Antibody Fv edits against a DJ-1/PfpI family protein

The binder, an antibody Fv, covered a helix, the loop after it and neighbouring strands on a DJ-1/PfpI family protein from Thermomonosporaceae. All structures were computed rather than measured, so every effect on binding is a prediction.

Target: MRVAFVIYDGFQILDLTGPHEVFEATGRYECLVVGRRAGPVTASGGLRVHAPSGPDLAPESIDTLVVAGGAGVDEARGDAALVGWVARTARTARRVASVCSGALLLAEAGVLEGRRVTTHWGREEQLQV

Starting design: VH: EVQLVESGAEVKKPGSSVKVSCMASGGTSGVNFISWVRQAPGQGLEWMGGINVFYGIANYAQKFQGRVTITADASTSTVYMELSSLRSEDTAVYYCARVSKEYLPSRTSYYLDVWGQGTTVTVSS VL: QSALTQPASLSGSPGQSITISCSGSSSYIGRNGSISWYQQHPGKAPKLIIYDASKRPSGVSDRLSGSKSGTTASLTISGLQAEDEADYYCSSNENKTNTVFGGGTKLTVL

This is the structural model for those sequences.
Amino acid sequence: MRVAFVIYDGFQILDLTGPHEVFEATGRYECLVVGRRAGPVTASGGLRVHAPSGPDLAPESIDTLVVAGGAGVDEARGDAALVGWVARTARTARRVASVCSGALLLAEAGVLEGRRVTTHWGREEQLQV
Amino acid sequence: EVQLVESGAEVKKPGSSVKVSCMASGGTSGVNFISWVRQAPGQGLEWMGGINVFYGIANYAQKFQGRVTITADASTSTVYMELSSLRSEDTAVYYCARVSKEYLPSRTSYYLDVWGQGTTVTVSS
Amino acid sequence: QSALTQPASLSGSPGQSITISCSGSSSYIGRNGSISWYQQHPGKAPKLIIYDASKRPSGVSDRLSGSKSGTTASLTISGLQAEDEADYYCSSNENKTNTVFGGGTKLTVL
Repeated sequence: MRVAFVIYDGFQILDLTGPHEVFEATGRYECLVVGRRAGPVTASGGLRVHAPSGPDLAPESIDTLVVAGGAGVDEARGDAALVGWVARTARTARRVASVCSGALLLAEAGVLEGRRVTTHWGREEQLQV
Repeated sequence: EVQLVESGAEVKKPGSSVKVSCMASGGTSGVNFISWVRQAPGQGLEWMGGINVFYGIANYAQKFQGRVTITADASTSTVYMELSSLRSEDTAVYYCARVSKEYLPSRTSYYLDVWGQGTTVTVSS
Repeated sequence: QSALTQPASLSGSPGQSITISCSGSSSYIGRNGSISWYQQHPGKAPKLIIYDASKRPSGVSDRLSGSKSGTTASLTISGLQAEDEADYYCSSNENKTNTVFGGGTKLTVL
């Protein structure tokens, strides 16, 4: 099963690395990391992570979508290509999740209307906006 | 350069168990996941299961579920495969292999790039 | 019955090229499957010769090449030599655990 992690400049590093480590540790998932474009992405603490993919990955191939939170989410919500890709992917994904303020990116993509979405580590009520 | 060295050949009676070891040496920081693959005489390669060496999380092929146990000892860089309730059709060469991966723009590539020398297990009365 | 189908045997003359096919469903060979090839000489462990359908590990001869089209992966050996006589296996991995091998091809150099 394919799991896609959405990151952007100013994302919280643990919102990627925590869930990514859990999925990778099982050996049962193909993990993918998607930024605004393929290339370096700077976390809110200054560490740089290479996103292998941009928002042109085939959206219907994704089983689980995980959106990182962070201080950069407000700028990321303004990126039409990223938001559009999240919206298309969420339409066909079996599971959609966010960490913290990552739910705001899902809301901008129109994902939360009439859909149950789980936040990793317990912010499910925030997802019913 | 990473090497995988397996334990010596075993001769076992039906109904018994065998435990094969696989020790990593020569740059073990790159050994995160080990698969076990067997090959019966004159037959092809068959995946049995694998383990995340750091966390000790194992996965098994459905055929072997309930008979195979894979464990890891990170302090010795050694992985073990134990096969129970042995039958004559379990006679095979048992390989351990490192699973490596490469992130690519649209997929992740997985492959078995380092192999142990193989352990011959013979099950006979 | 293997989910990846290879010819059981092939033969070729020294200096010629030979192609070994590996066919399966799109779930094993399509854009989501990771395809690798292994060479095994008698009494030896398998050796990785191709990964990601077409990439060669360091130390593998450029006479060996791989390709994929549709639901078929292919291994081509050019300039065939006696040491190419071996068993060849294709493999598909969707993750670190879901490994499938083809039935193998015995290559004879005449």

Numbering is sequential along each chain. Binder residues are marked heavy-chain or light-chain, and the rest belong to the target. Each mutant was made from the incumbent, the best design so far, and compared with it.

1. The light-chain Lys96→Ala mutant was predicted to bind more strongly than the starting design. The CDR-L3 lysine had formed a salt bridge with Glu24 and packed against Gly27, whereas alanine kept only the backbone hydrogen bond to Gly27. Heavy-chain Tyr103 switched its hydrogen bond from His20 to Glu24, among other shifts. The lysine may have been dispensable because heavy-chain Lys101 already paired with Glu24. This mutant became the incumbent.

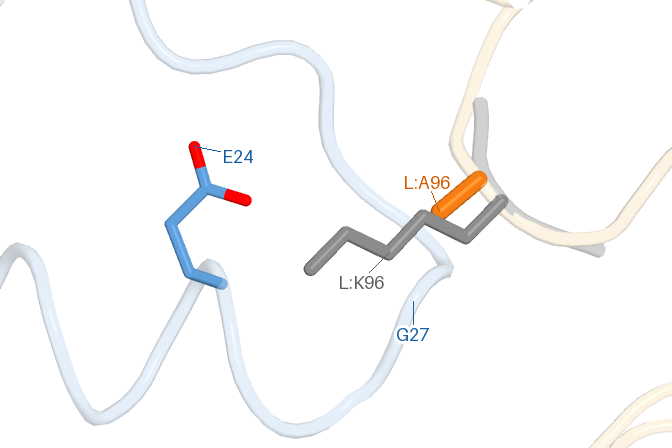
Light-chain Lys96→Ala with Glu24 and Gly27, showing the old side chain in gray, the new one in orange and target residues in blue. The close-ups each come from a single predicted structure, whose polar contacts are dashed; the text goes by what most predictions agree on, which may be fewer bonds.

2. For heavy-chain Asn32→Arg + Thr108→Ile, predicted affinity was higher than the incumbent's. In CDR-H1, arginine replaced a residue without steady contact and formed salt bridges with Glu21 and Glu24 on the helix. In CDR-H3, isoleucine kept threonine's backbone hydrogen bond to Glu30 and extended its packing along the strand to Cys31 and Leu32. Either charge pairing or added nonpolar contact could explain the gain. Both edits were carried forward.

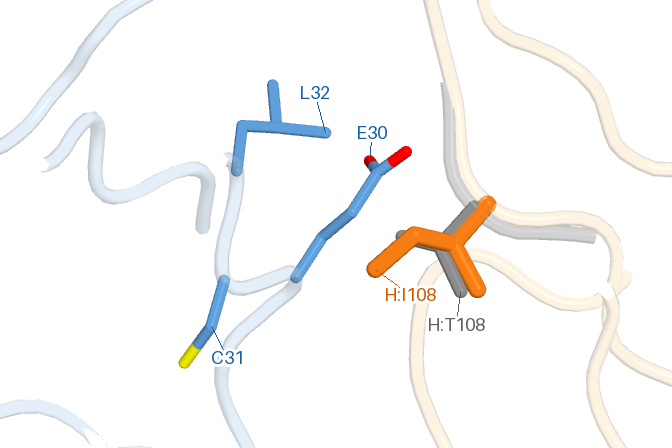
Heavy-chain Thr108→Ile with Glu30, Cys31 and Leu32.

3. Heavy-chain Asn59→Tyr made for a worse binder in the prediction. The CDR-H2 asparagine had hydrogen-bonded to Arg28 and the Thr26 backbone. Tyrosine still lay against Arg28 but lost that bonding, and heavy-chain Ile57 came off Thr26. A compact amide apparently suited the end of the helix better than a ring. The edit was dropped.

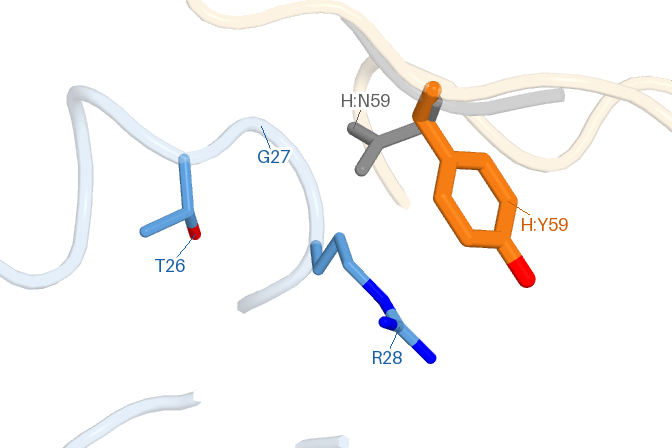
Heavy-chain Asn59→Tyr with Thr26, Gly27 and Arg28.

4. The heavy-chain Tyr110→Asp mutant was predicted to be a far weaker binder and was discarded. The CDR-H3 tyrosine had only grazed Tyr29, Glu30 and Cys31, yet the mutant could not be placed reliably on the target. Such light contact did not explain the loss. The ring may have supported its own loop, or aspartate may have been repelled by Glu30.

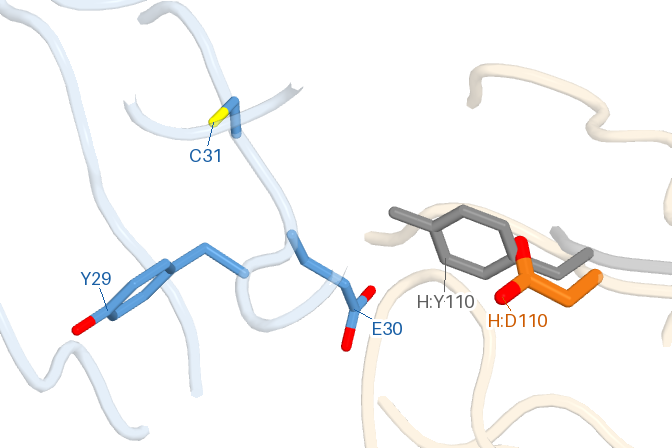
Heavy-chain Tyr110→Asp with Tyr29, Glu30 and Cys31.

5. With heavy-chain Ile108→Lys + light-chain Thr97→His, computed affinity was far lower. Lysine gained a salt bridge with Glu24 but gave up packing on Cys31 and Leu32, while heavy-chain Arg32 lost its own bridge to Glu24. Histidine bonded to the Thr26 backbone in place of threonine's hydrogen bonding to Gly27. The new charge pair seemed merely to displace an existing one, though either edit could have caused the loss. Neither was kept.

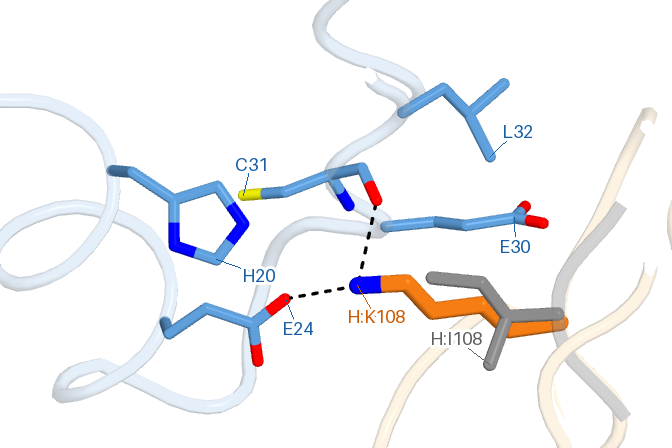
Heavy-chain Ile108→Lys with His20, Glu24, Glu30, Cys31 and Leu32.

6. Heavy-chain Pro105→Asn + light-chain Asn95→Tyr gave a worse modelled binder. The CDR-H3 proline had made a backbone hydrogen bond to Ser53, which the asparagine only brushed, perhaps because the loop was less constrained. In CDR-L3, tyrosine still packed against Arg28 and Tyr29 but lost the Gly27 contact and the bond to the Arg28 backbone. Each edit thus cost hydrogen bonding, and the incumbent stayed.

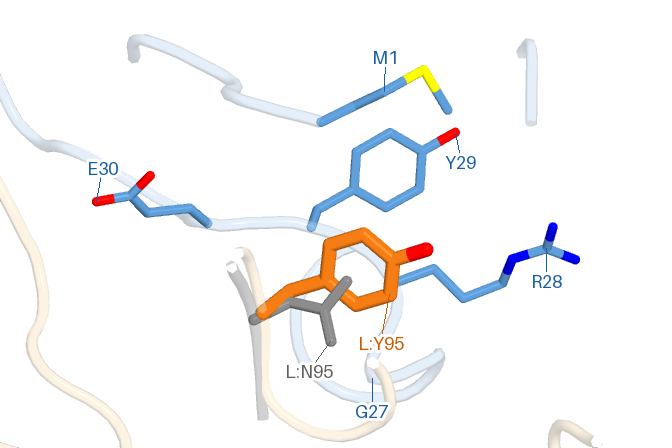
Light-chain Asn95→Tyr with Met1, Gly27, Arg28, Tyr29 and Glu30.

7. The heavy-chain Phe33→Met + Ile57→Glu mutant was expected to bind far more weakly. The CDR-H1 phenylalanine had rested on Glu24, Ala25 and Gly27, and the CDR-H2 isoleucine on Ala25 and Thr26. The mutant had no dependable docked position. Swapping a flat ring for a flexible chain, or bringing an acid to the already acidic helix, could have been responsible. Both edits were dropped.

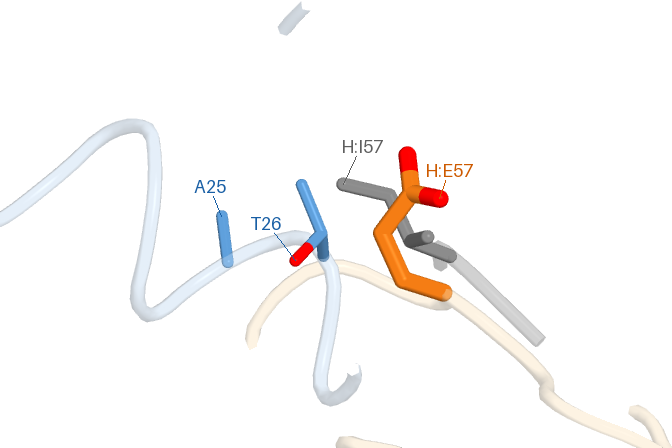
Heavy-chain Ile57→Glu with Ala25 and Thr26.

8. For heavy-chain Asn52→Asp, predicted affinity fell far below the incumbent's. The CDR-H2 asparagine had packed against Ala25 and hydrogen-bonded to its backbone, and with aspartate the binding arrangement became uncertain. Aspartate has nearly the same shape but cannot donate a side-chain hydrogen bond, so it probably faced a backbone carbonyl with an unpaired negative charge. Asparagine was retained.

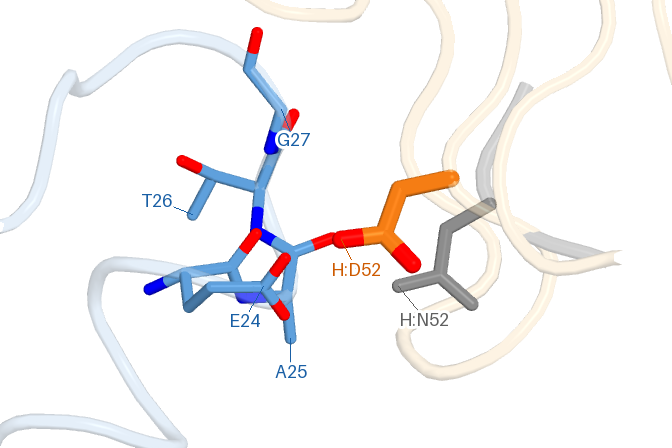
Heavy-chain Asn52→Asp, laid onto the earlier design's pose, with Glu24, Ala25, Thr26 and Gly27.

9. Heavy-chain Arg107→His + light-chain Asn32→Tyr made for a better predicted binder. The CDR-H3 histidine, like arginine before it, only skimmed Arg2, Glu30 and Leu32. In CDR-L1, asparagine had hardly reached Arg2 and Ser61, whereas tyrosine packed against Ala58. That added contact was a plausible source of the gain, but neither edit was tested alone. The pair entered the incumbent, in which heavy-chain Phe33 no longer touched Glu24.

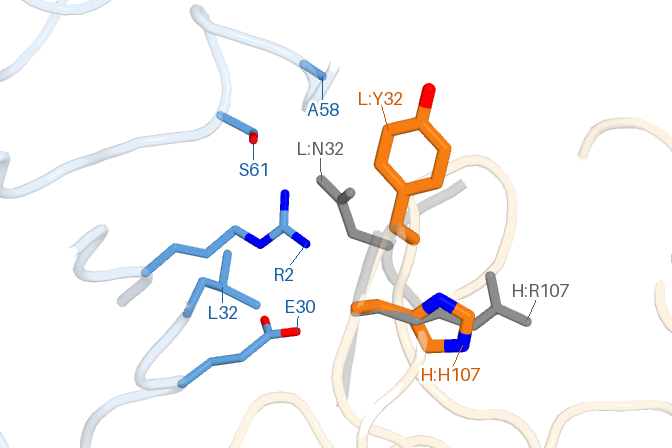
Light-chain Asn32→Tyr and heavy-chain Arg107→His with Arg2, Glu30, Leu32, Ala58 and Ser61.

10. The heavy-chain Phe33→Leu mutant was a far weaker binder in the model. Phenylalanine had covered Gly27, while leucine made no lasting contact. Heavy-chain Asn52 also lost its bond to Ala25, heavy-chain Asn59 its packing on Arg28, and light-chain Asn95 its packing on Gly27. Glycine leaves the backbone exposed, and the broad ring probably fitted that surface while steadying its neighbours. The edit was rejected.

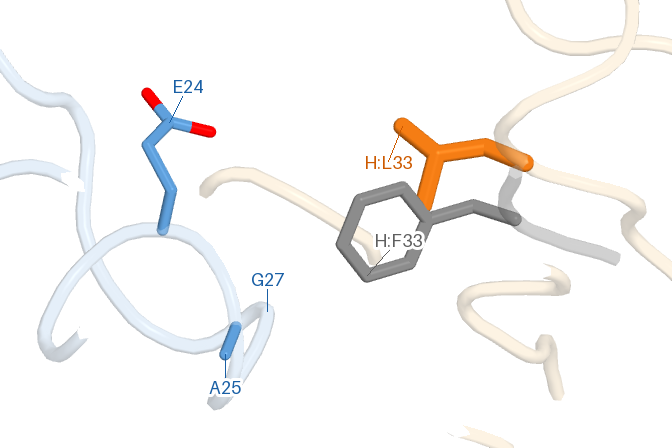
Heavy-chain Phe33→Leu with Glu24, Ala25 and Gly27.

11. With heavy-chain Asn52→Ser + light-chain Tyr32→Trp, expected affinity was lower. Serine preserved the hydrogen bond to the Ala25 backbone but lost the packing there. Tryptophan kept the Ala58 contact and also reached Arg2 and Ser61. The wider contact did not deliver a net gain, although the cost could not be assigned to either edit. The incumbent stood.

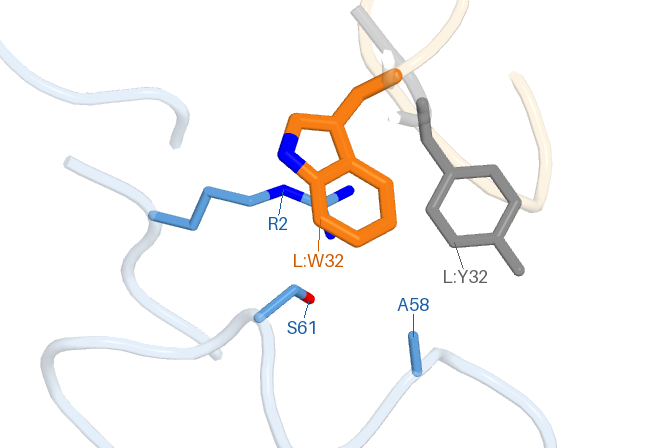
Light-chain Tyr32→Trp with Arg2, Ala58 and Ser61.

12. Light-chain Thr97→Ser left predicted binding about the same. Serine retained threonine's hydrogen bonding to Gly27 through both backbone and side chain, and lost only the packing against it. This suggested that the methyl group contributed little as long as the hydroxyl remained. Threonine stayed in the incumbent.

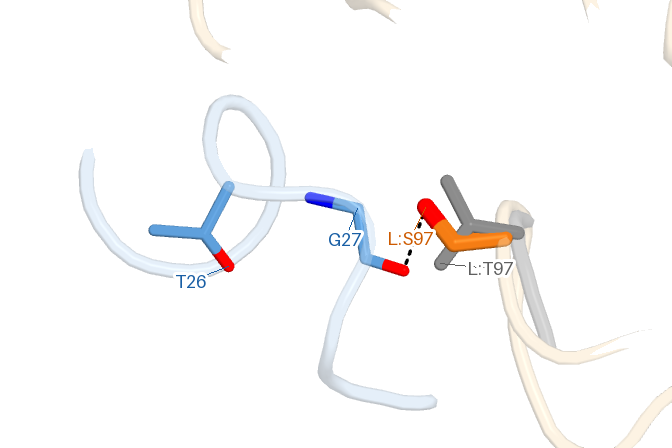
Light-chain Thr97→Ser with Thr26 and Gly27.

13. The light-chain Glu94→Lys + Asn98→Asp mutant was predicted to bind much like the incumbent. Both CDR-L3 positions were peripheral: glutamate had brushed Met1 and Glu30, lysine brushed only Glu30, and neither residue at light-chain position 98 held a steady contact. Light-chain Tyr32 gained packing on Pro59, while heavy-chain Tyr103 left Pro52 and heavy-chain Ser106 lost its backbone bond to Arg2. These shifts may have offset one another, and the edits were not adopted.

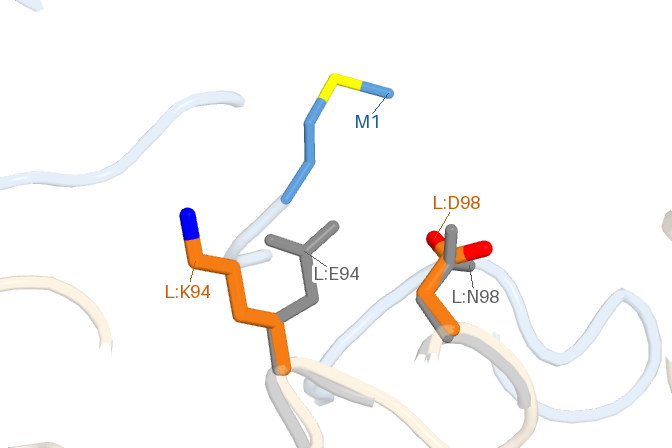
Light-chain Glu94→Lys and Asn98→Asp with Met1.

14. For light-chain Asn98→Asp alone, computed affinity was similar to the incumbent's. This time the aspartate formed a salt bridge with Arg28, where asparagine had made no stable contact. An exposed ion pair often barely repays the cost of shedding water, which may explain why nothing was gained. The edit was not carried forward.

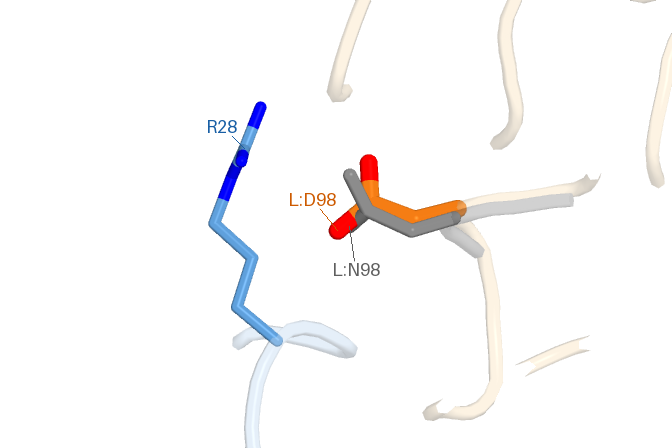
Light-chain Asn98→Asp with Arg28.

15. Heavy-chain Phe33→Leu + Ile108→Phe made for a far worse modelled binder. Leucine again failed to hold Gly27, and heavy-chain Asn52 again lost its bond to Ala25. The new phenylalanine packed along Glu30, Cys31 and Leu32 but lacked the backbone bond to Glu30, and other CDR-H3 contacts rearranged. Since the leucine edit alone had caused a large predicted loss, this showed only that the new ring did not rescue it. Neither edit was kept.

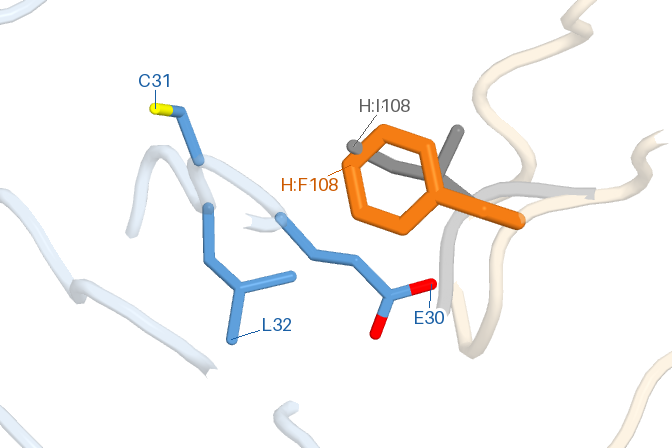
Heavy-chain Ile108→Phe with Glu30, Cys31 and Leu32.

16. The heavy-chain Phe33→Lys + Ile108→Leu mutant was predicted to bind far more weakly and was set aside. The original residues had covered Gly27 and the stretch from Glu30 to Leu32, but no trustworthy complex emerged with their replacements. Losing the ring over Gly27 was the likelier cause, in line with the other substitutions there, though a cost from leucine could not be excluded.

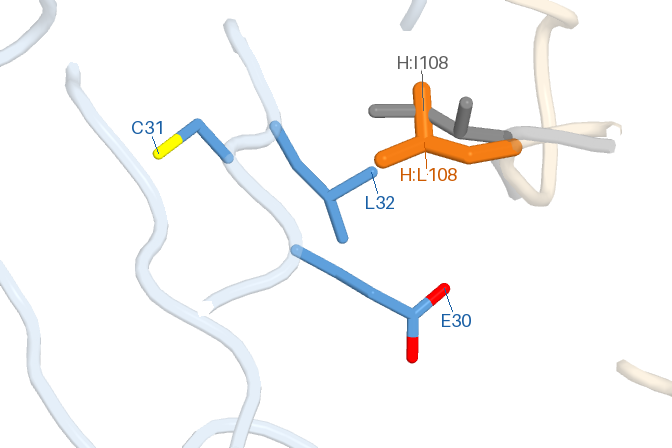
Heavy-chain Ile108→Leu with Glu30, Cys31 and Leu32.

The best design overall was mutant 9, carrying heavy-chain Asn32→Arg + Arg107→His + Thr108→Ile and light-chain Asn32→Tyr + Lys96→Ala. It was predicted to bind far better than the starting design, with moderate confidence in the modelled interface.

Final design: VH: EVQLVESGAEVKKPGSSVKVSCMASGGTSGVRFISWVRQAPGQGLEWMGGINVFYGIANYAQKFQGRVTITADASTSTVYMELSSLRSEDTAVYYCARVSKEYLPSHISYYLDVWGQGTTVTVSS VL: QSALTQPASLSGSPGQSITISCSGSSSYIGRYGSISWYQQHPGKAPKLIIYDASKRPSGVSDRLSGSKSGTTASLTISGLQAEDEADYYCSSNENATNTVFGGGTKLTVL

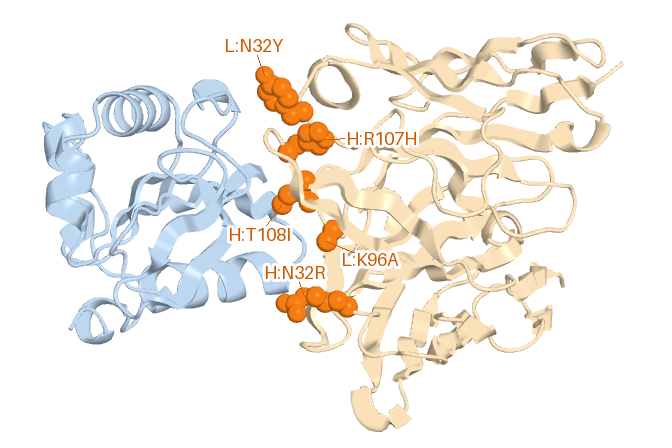
The whole final complex, with the target in pale blue, the binder in pale orange and side chains that differ from the start as orange spheres.

The predictions favored a close fit around the end of the helix and the following loop, from Ala25 to Arg28. That meant an aromatic ring at heavy-chain Phe33 over Gly27, neutral amides at heavy-chain Asn52 and Asn59 for backbone hydrogen bonds, and a small hydroxyl side chain at light-chain position 97. Heavy-chain Ile57 and light-chain Asn95 also lined this patch but were never changed alone.

Around that core, the favored design met Glu21 and Glu24 with positive charges from heavy-chain Arg32 and Lys101, laid nonpolar heavy-chain Ile108 along the strand, and covered Ala58 with light-chain Tyr32. Lysine at light-chain position 96 was disfavored relative to alanine, and an extra salt bridge at the rim brought no predicted benefit. The changes to avoid were replacing heavy-chain Phe33, putting aspartate at heavy-chain positions 52 or 110, and trading the hydrogen bonding of heavy-chain Asn59 for bulk.